Tuning a minibinder against a cupin protein

The target is a cupin domain-containing protein from Lactobacillaceae, possibly just one domain of it. The binding site is a patch of mostly hydrophobic strands bordered by loops.

Target sequence: MNITEPKSQFGLGQKITNNPYYNGTIWTHEIPNFEYPMIASSITFSPGVRNNWHSQPSARILMVTDGEGWYQEQGKAAKHLTVGDIVKVPAGVKYWHGATKDSYFTHLILEDWSNSKPIWSDPVSDAEYNLLS

Starting binder, a helical protein of 85 residues: MDIQEYGKLFRKDLKEAIEYLIELAKELLKEDGEDNKLLNHAYDKLKELKDIHENDPDYDKETLKDLVRIVAIAGFEQKKRIRSR

Backbone model:
């Protein structure tokens, strides 16, 4: 289901408008986790906003909590994500994700803080992104 | 059960932790109405994870634990405040 305003059941947290690895406004809210070094955050994307291609040395798990988004690993077709969908991003795999063009997109991310620093690469071009719609 | 007791159960006995969350989801769905979309997804996923835990000994155990963690956060983190009323 498309959502027309930013929403997070955990609260939106900090609004971020100037991250060079995202092409628009996101919100981030760190959730107290059960077990360090695992950390959890709620991330909300504005419609059409996505991050650059990137990878990290440990796996991440994403779960959609509201809105609709895209997830794509390098060399594979993009996957459309809706509420309740869960994706495991394998360690070292290059990927991007973000909102669909018509919806805000909110997801949880669970990651290993001790080994999760991303290696950022190129933006996802408008031409490439618009083929998904 | 509070968050610290749950954390101990999760580390000690994953099967019992999953079963606890399934029962909690059932209770909360009665309170919030069965139209709570995310809680319903969490409930369904937990039953799937229980089946995997019981019936697929080759499934990656760390992945299974992480799936239970994220589903627990999604379905129940805000509901802990309900228990404190």
């Amino acid at each position: 289901m498309n959502i027309t305003e930013p929403k997070s059941q955990f609260g939106l947290g900090q609004k971020i408008t100037n991250n060079p690895y995202y092409n628009g406004t996101i919100w981030t809210h760190e959730i107290p986790n059960f077990e360090y070094p695992m950390i959890a955050s709620s991330i909300t994307f504005s419609p059409g906003v996505r991050n650059n291609w990137h990878s990290q040395p440990s796996a991440r798990i994403l779960m959609v909590t509201d809105g609709e988004g895209w997830y794509q690993e390098q060399g594979k077709a993009a996957k459309h994500l809706t509420v309740g969908d869960i994706v495991k991003v394998p360690a070292g795999v290059k990927y991007w994700h973000g909102a669909t063009k018509d919806s805000y997109f909110t997801h949880l991310i669970l990651e290993d803080w001790s080994n999760s620093k991303p290696i950022w690469s190129d933006p996802v071009s408008d031409a490439e992104y618009n083929l998904l719609s | 059960m509070d968050i610290q007791e749950y954390g101990k159960l999760f580390r000690k006995d994953l099967k019992e932790a999953i079963e606890y969350l399934i029962e909690l989801a059932k209770e909360l769905l009665k309170e919030d109405g069965e139209d709570n979309k995310l809680l319903n997804h969490a409930y369904d996923k937990l039953k799937e994870l229980k089946d995997i835990h019981e019936n697929d000994p080759d499934y990656d155990k760390e992945t299974l634990k992480d799936l239970v963690r994220i589903v627990a956060i999604a379905g129940f983190e805000q509901k802990k405040r309900i228990r404190s009323r």

All structures and binding changes here are a computer model's predictions, not experimental observations. Each mutant is made from the current lead, initially the starting binder. Residues belong to the binder unless labelled as the target's.

What does isoleucine do in place of Asp66, a helix 4 residue resting on target Ile61 and Leu110?

Result: A large predicted loss, with no reliable binding pose. Hydrophobic neighbours apparently do not guarantee that a hydrophobic replacement fits.

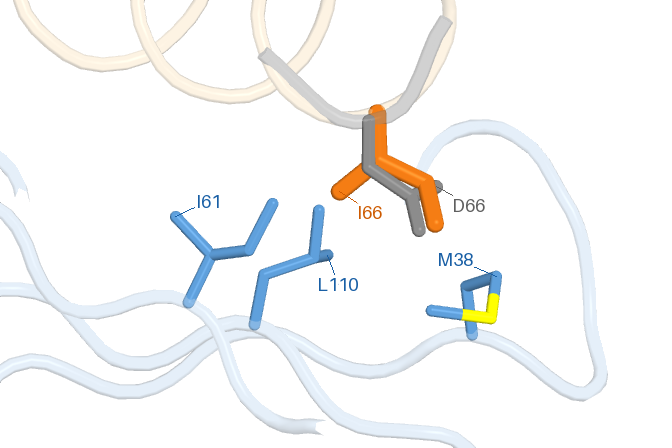
Isoleucine (orange) in place of Asp66 (gray), overlaid on the earlier pose near target Ile61 and Leu110 (blue). These views use one predicted model apiece and draw its polar contacts as dashes; the text follows the consensus of the predictions, so the two can differ.

Can methionine stand in place of Arg69, which reaches from helix 4 to touch target Leu110 and form a salt bridge with target Glu35?

Result: This is expected to reduce affinity sharply. Met69 packs against target Phe34 and Leu110, but its neutrality costs the salt bridge. Arg11 pairs with target Glu35 instead, evidently without compensating.

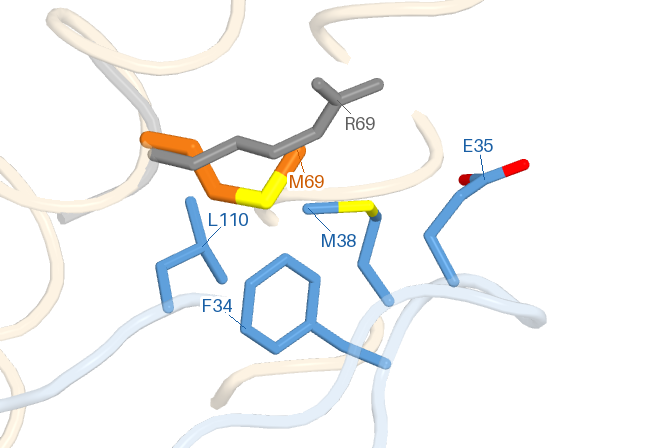
Methionine in place of Arg69, beside target Phe34, Glu35 and Leu110.

How about phenylalanine in place of His41, which sits in helix 3, touches target Val83 and Gly84, and hydrogen-bonds to that valine's backbone?

Result: The predicted loss is large, and the binder's placement becomes uncertain. The bigger ring cannot make the hydrogen bond and may crowd the target loop.

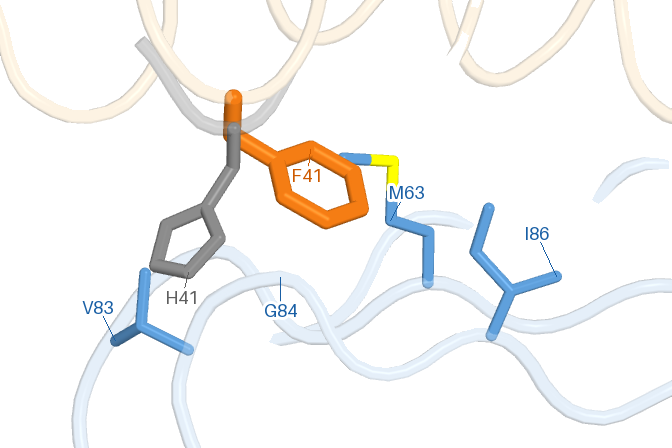
Phenylalanine in place of His41, near target Val83 and Gly84.

Ile70 in helix 4 contacts target residues 61–63 and 108–110, while Glu77, in the following loop, meets target Phe10 and Ile31. What comes of leucine in place of Ile70 and phenylalanine in place of Glu77?

Result: Predicted binding is essentially unchanged, so the current lead stays. Leu70 loses target Ile109 and Leu110, while Phe77 meets target Phe10 and Phe34. The two effects might cancel.

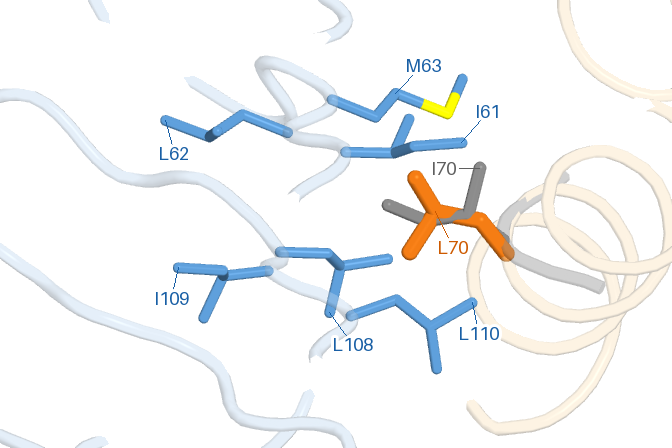
Leucine in place of Ile70, among target Ile61, Met63 and Leu108.

Leu38 in helix 3 touches target Thr65, and Asp66 touches target Ile61 and Leu110. What about isoleucine in place of Leu38 with tyrosine in place of Asp66?

Result: A large predicted loss, without a dependable pose. Tyrosine may be too bulky, though either mutation could be responsible.

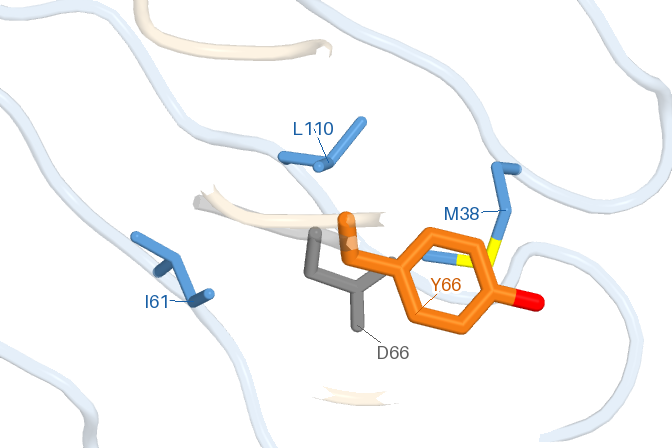
Tyrosine in place of Asp66, overlaid on the earlier pose near target Ile61 and Leu110.

What happens with leucine in place of Ile3, which leans on target Phe34 from helix 1?

Result: This is expected to reduce affinity. Leu3 keeps that contact and Arg11 gains a salt bridge to target Glu35, so the contacts do not explain the loss.

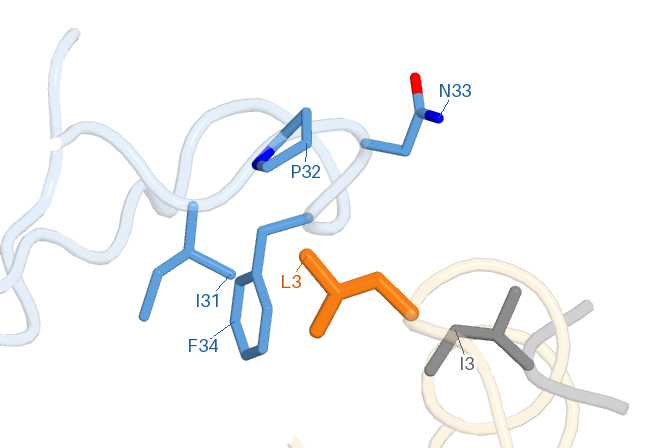
Leucine in place of Ile3 near target Phe34, with the old binder overlaid on the new pose.

Ile70 spans the target's strands, and Ala74, a turn further along, touches target Met63. How does phenylalanine in place of Ile70 fare with isoleucine in place of Ala74?

Result: Predicted affinity falls steeply. Phe70 retains the old contacts, Ile74 adds target Leu108, and Gln78 hydrogen-bonds to target Gln9. Contacts alone do not account for the drop, but the added bulk may strain the fit.

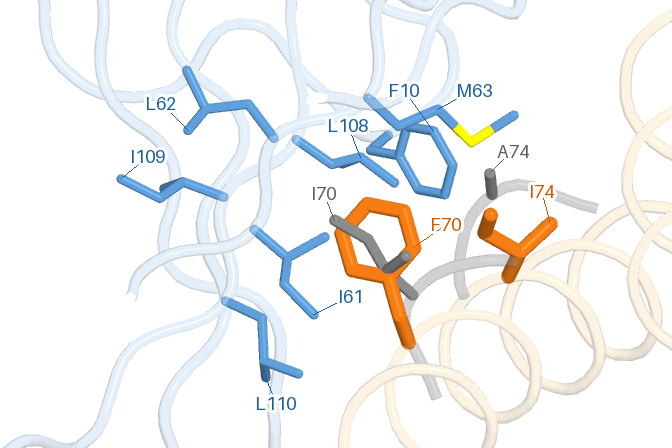
Phenylalanine in place of Ile70 and isoleucine in place of Ala74, near target Met63 and Leu108.

Ile73 in helix 4 lies against target Ile31, Phe34 and Leu108, and Ala74 against target Met63. What follows from lysine in place of Ile73 and threonine in place of Ala74?

Result: A large predicted loss, leaving the complex poorly defined. Burying a charge is a plausible cause, though threonine could contribute.

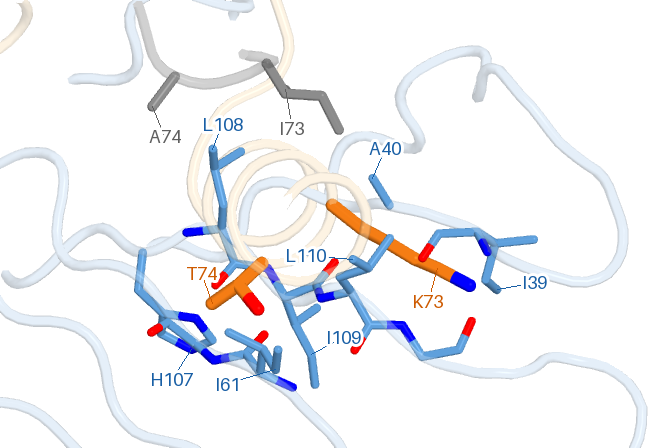
Lysine in place of Ile73 and threonine in place of Ala74, overlaid on the earlier pose near target Leu108.

What does serine do in place of Gln78, a loop residue touching target Gln9?

Result: A predicted loss. Ser78 still reaches the same partner, so the reason is unclear.

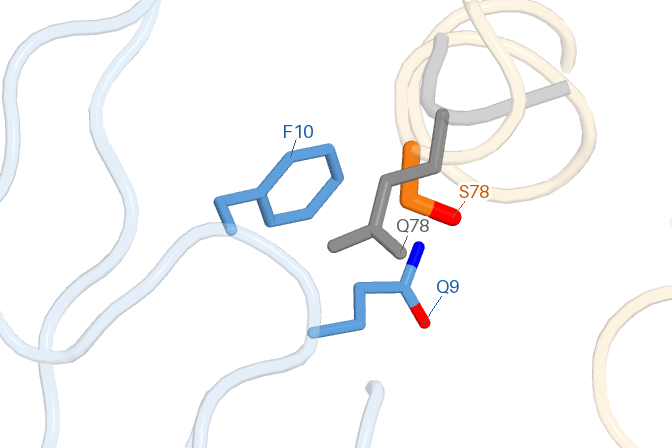
Serine in place of Gln78, beside target Gln9 and Phe10.

Ala72 in helix 4 has no consistent target contact. Does asparagine in its place matter?

Result: It is expected to reduce affinity greatly, and no trustworthy pose emerges. Asparagine suits helices less than alanine does and may unsettle this one.

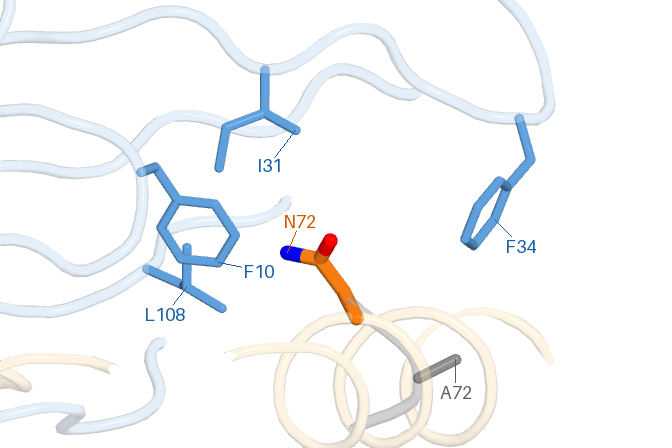
Asparagine in place of Ala72, overlaid on the earlier pose with target Phe34 and Leu108.

What about leucine in place of Ala74, against target Met63?

Result: The predicted loss is large, with no settled binding arrangement. This single mutation suggests there is little room at position 74.

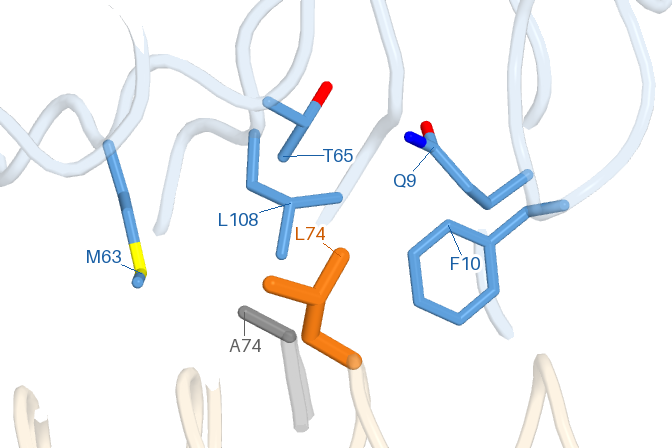
Leucine in place of Ala74, near target Met63 and Leu108.

Arg11 in helix 1 grazes target Glu35, while Asp66 rests on target Ile61 and Leu110. What do tryptophan in place of Arg11 and glycine in place of Asp66 bring?

Result: A large predicted loss and an uncertain pose. Glycine may loosen helix 4, but its effect cannot be separated from tryptophan's.

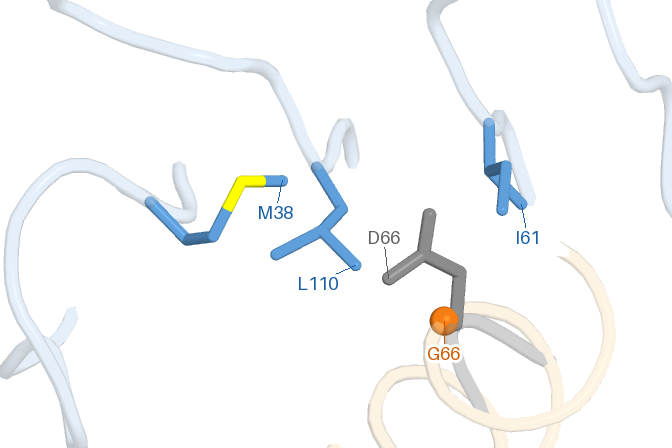
Glycine in place of Asp66, near target Met38, Ile61 and Leu110.

Lys65 in helix 4 has no steady partner, and Glu77 touches target Phe10 and Ile31. How about arginine in place of Lys65 with leucine in place of Glu77?

Result: A predicted gain, and this mutant becomes the current lead. Arg65 also lacks a steady partner, while Leu77 lies against target Phe10. Removing a charge from hydrophobic surroundings may help, although neither mutation is tested alone.

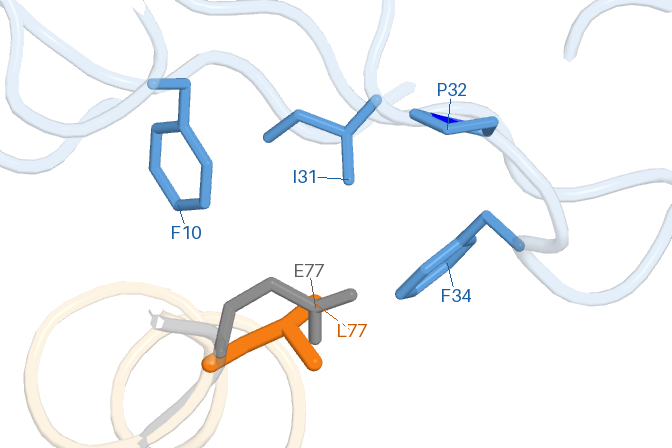
Leucine in place of Glu77, beside target Phe10 and Ile31.

Arg69 pairs with target Glu35 and touches target Phe34 and Leu110, while Ile70 covers the strands. What happens with glutamate in place of Arg69 and phenylalanine in place of Ile70?

Result: The pair is expected to reduce affinity severely, and the binder cannot be placed reliably. Repulsion from target Glu35 and crowding by the ring are both plausible.

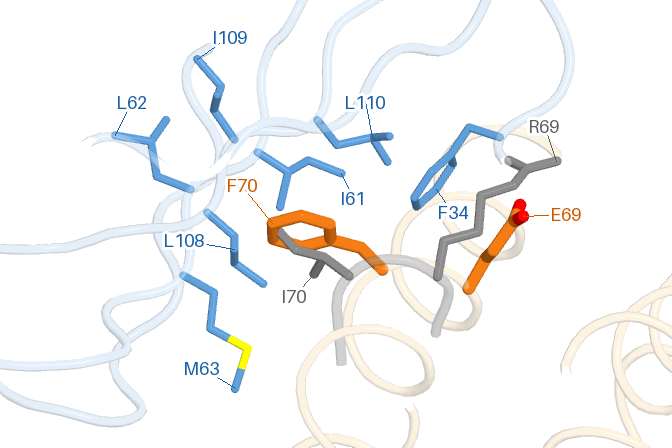
Glutamate in place of Arg69 and phenylalanine in place of Ile70, near target Phe34, Ile61 and Leu110.

Can isoleucine serve in place of Thr63, a helix 4 residue that touches and hydrogen-bonds to target Lys88?

Result: No appreciable predicted change, and the current lead stays. Ile63 only brushes that lysine, while Leu67 now packs against it. The hydrogen bond appears dispensable.

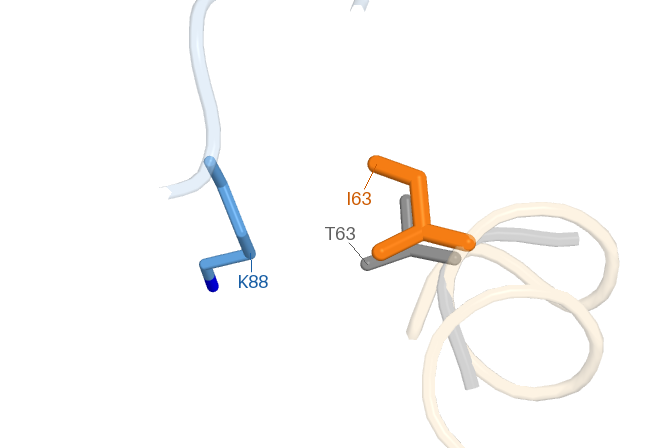
Isoleucine in place of Thr63, beside target Lys88.

Arg11 scarcely reaches target Glu35, and His41 touches target Val83 and Gly84, with its backbone hydrogen bond. What about glutamine in place of Arg11 and serine in place of His41?

Result: Predicted affinity holds about level, and neither mutation is kept. Ser41 touches only target Gly84, while Gln11 hydrogen-bonds to target Glu35, perhaps offsetting the lost bond.

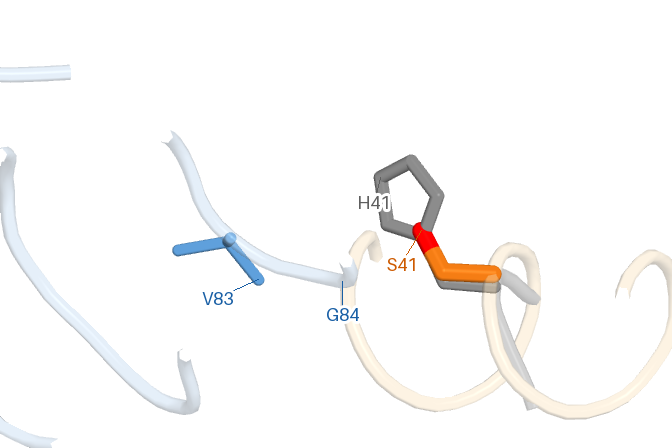
Serine in place of His41, near target Val83 and Gly84.

What does valine do in place of Ile73, which now contacts target Phe10, Phe34 and Leu108?

Result: A predicted loss. Val73 trades target Phe34 for target Ile31, and with one less carbon it probably fills the space less well.

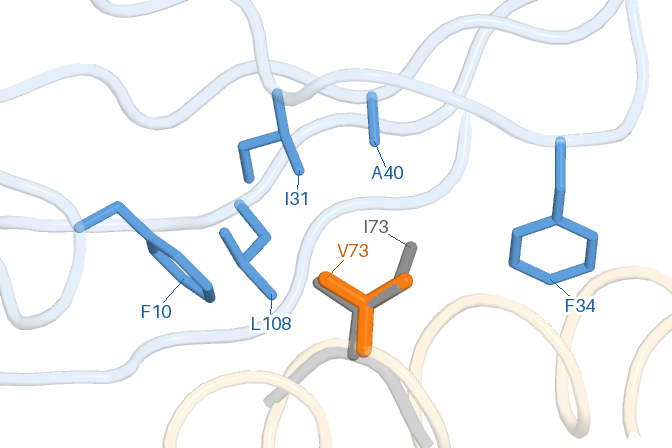
Valine in place of Ile73, among target Phe10, Ile31, Phe34 and Leu108.

With Ile70 on the target's strands and Leu77 on target Phe10, how do tyrosine in place of Ile70 and tryptophan in place of Leu77 fare?

Result: The predicted loss is large, with no convincing pose. One or both rings may be too big, and tyrosine could also bury an unpaired hydroxyl.

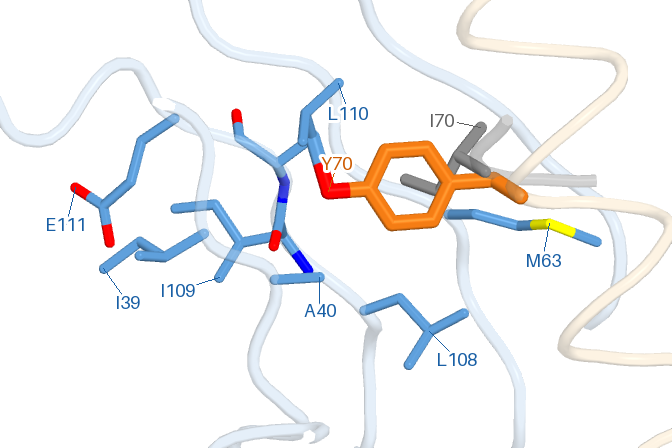
Tyrosine in place of Ile70, near target Met63, Leu108 and Leu110.

What happens with lysine in place of Arg69, which forms a salt bridge with target Glu35 and touches target Phe34 and Leu110?

Result: This is expected to enhance affinity, and the mutant becomes the current lead. Lys69 keeps only the salt bridge, while Ile70 regains contact with target Ile109. The slimmer positive side chain may let helix 4 sit more snugly.

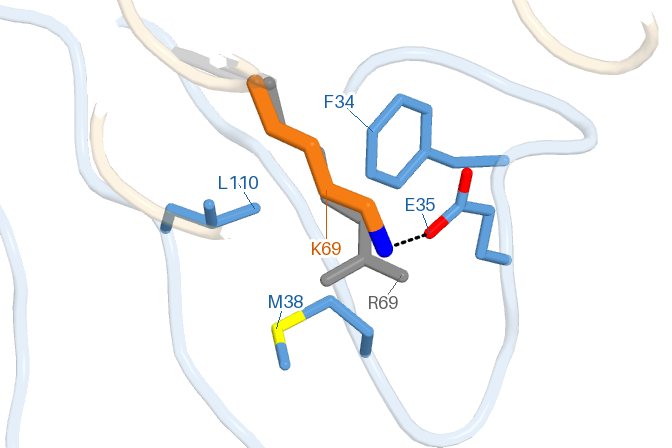
Lysine in place of Arg69, beside target Phe34, Glu35 and Leu110.

The best design overall carries arginine in place of Lys65, lysine in place of Arg69 and leucine in place of Glu77. It shows a large predicted gain over the start, with a confidently modelled interface.

Final sequence: MDIQEYGKLFRKDLKEAIEYLIELAKELLKEDGEDNKLLNHAYDKLKELKDIHENDPDYDKETLRDLVKIVAIAGFLQKKRIRSR

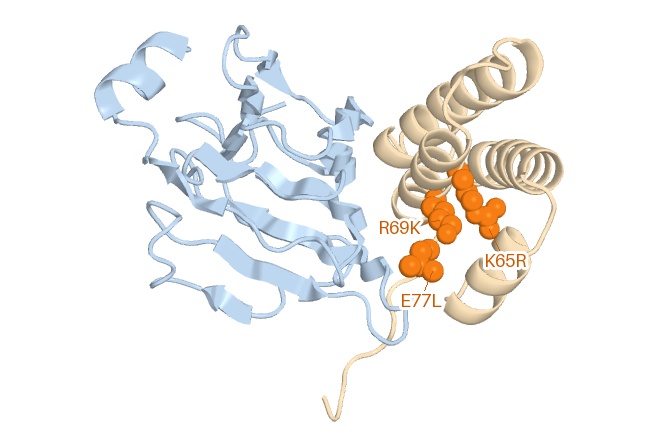
The final complex, with the target pale blue, the binder pale orange and the mutated side chains as orange spheres.

The predictions favor a binder that lays helix 4 across the target's hydrophobic strands with closely sized side chains: isoleucine at 70 and 73, and alanine at 74. Leucine at 70 is tolerated in one double mutant. Position 69 prefers a positive charge facing target Glu35, with lysine ahead of arginine. Leucine at 77, against target Phe10, is favored at least alongside Arg65.

Around this core, the predictions favor keeping Ile3, Asp66, Ala72 and Gln78, while position 63 accepts threonine or isoleucine. Position 41 suits histidine, or serine when paired with Gln11. They argue against phenylalanine at 41, a neutral or negative residue at 69, aromatic rings at 70, a shorter or charged residue at 73 and extra bulk at 74, though several of these warnings rest on double mutants.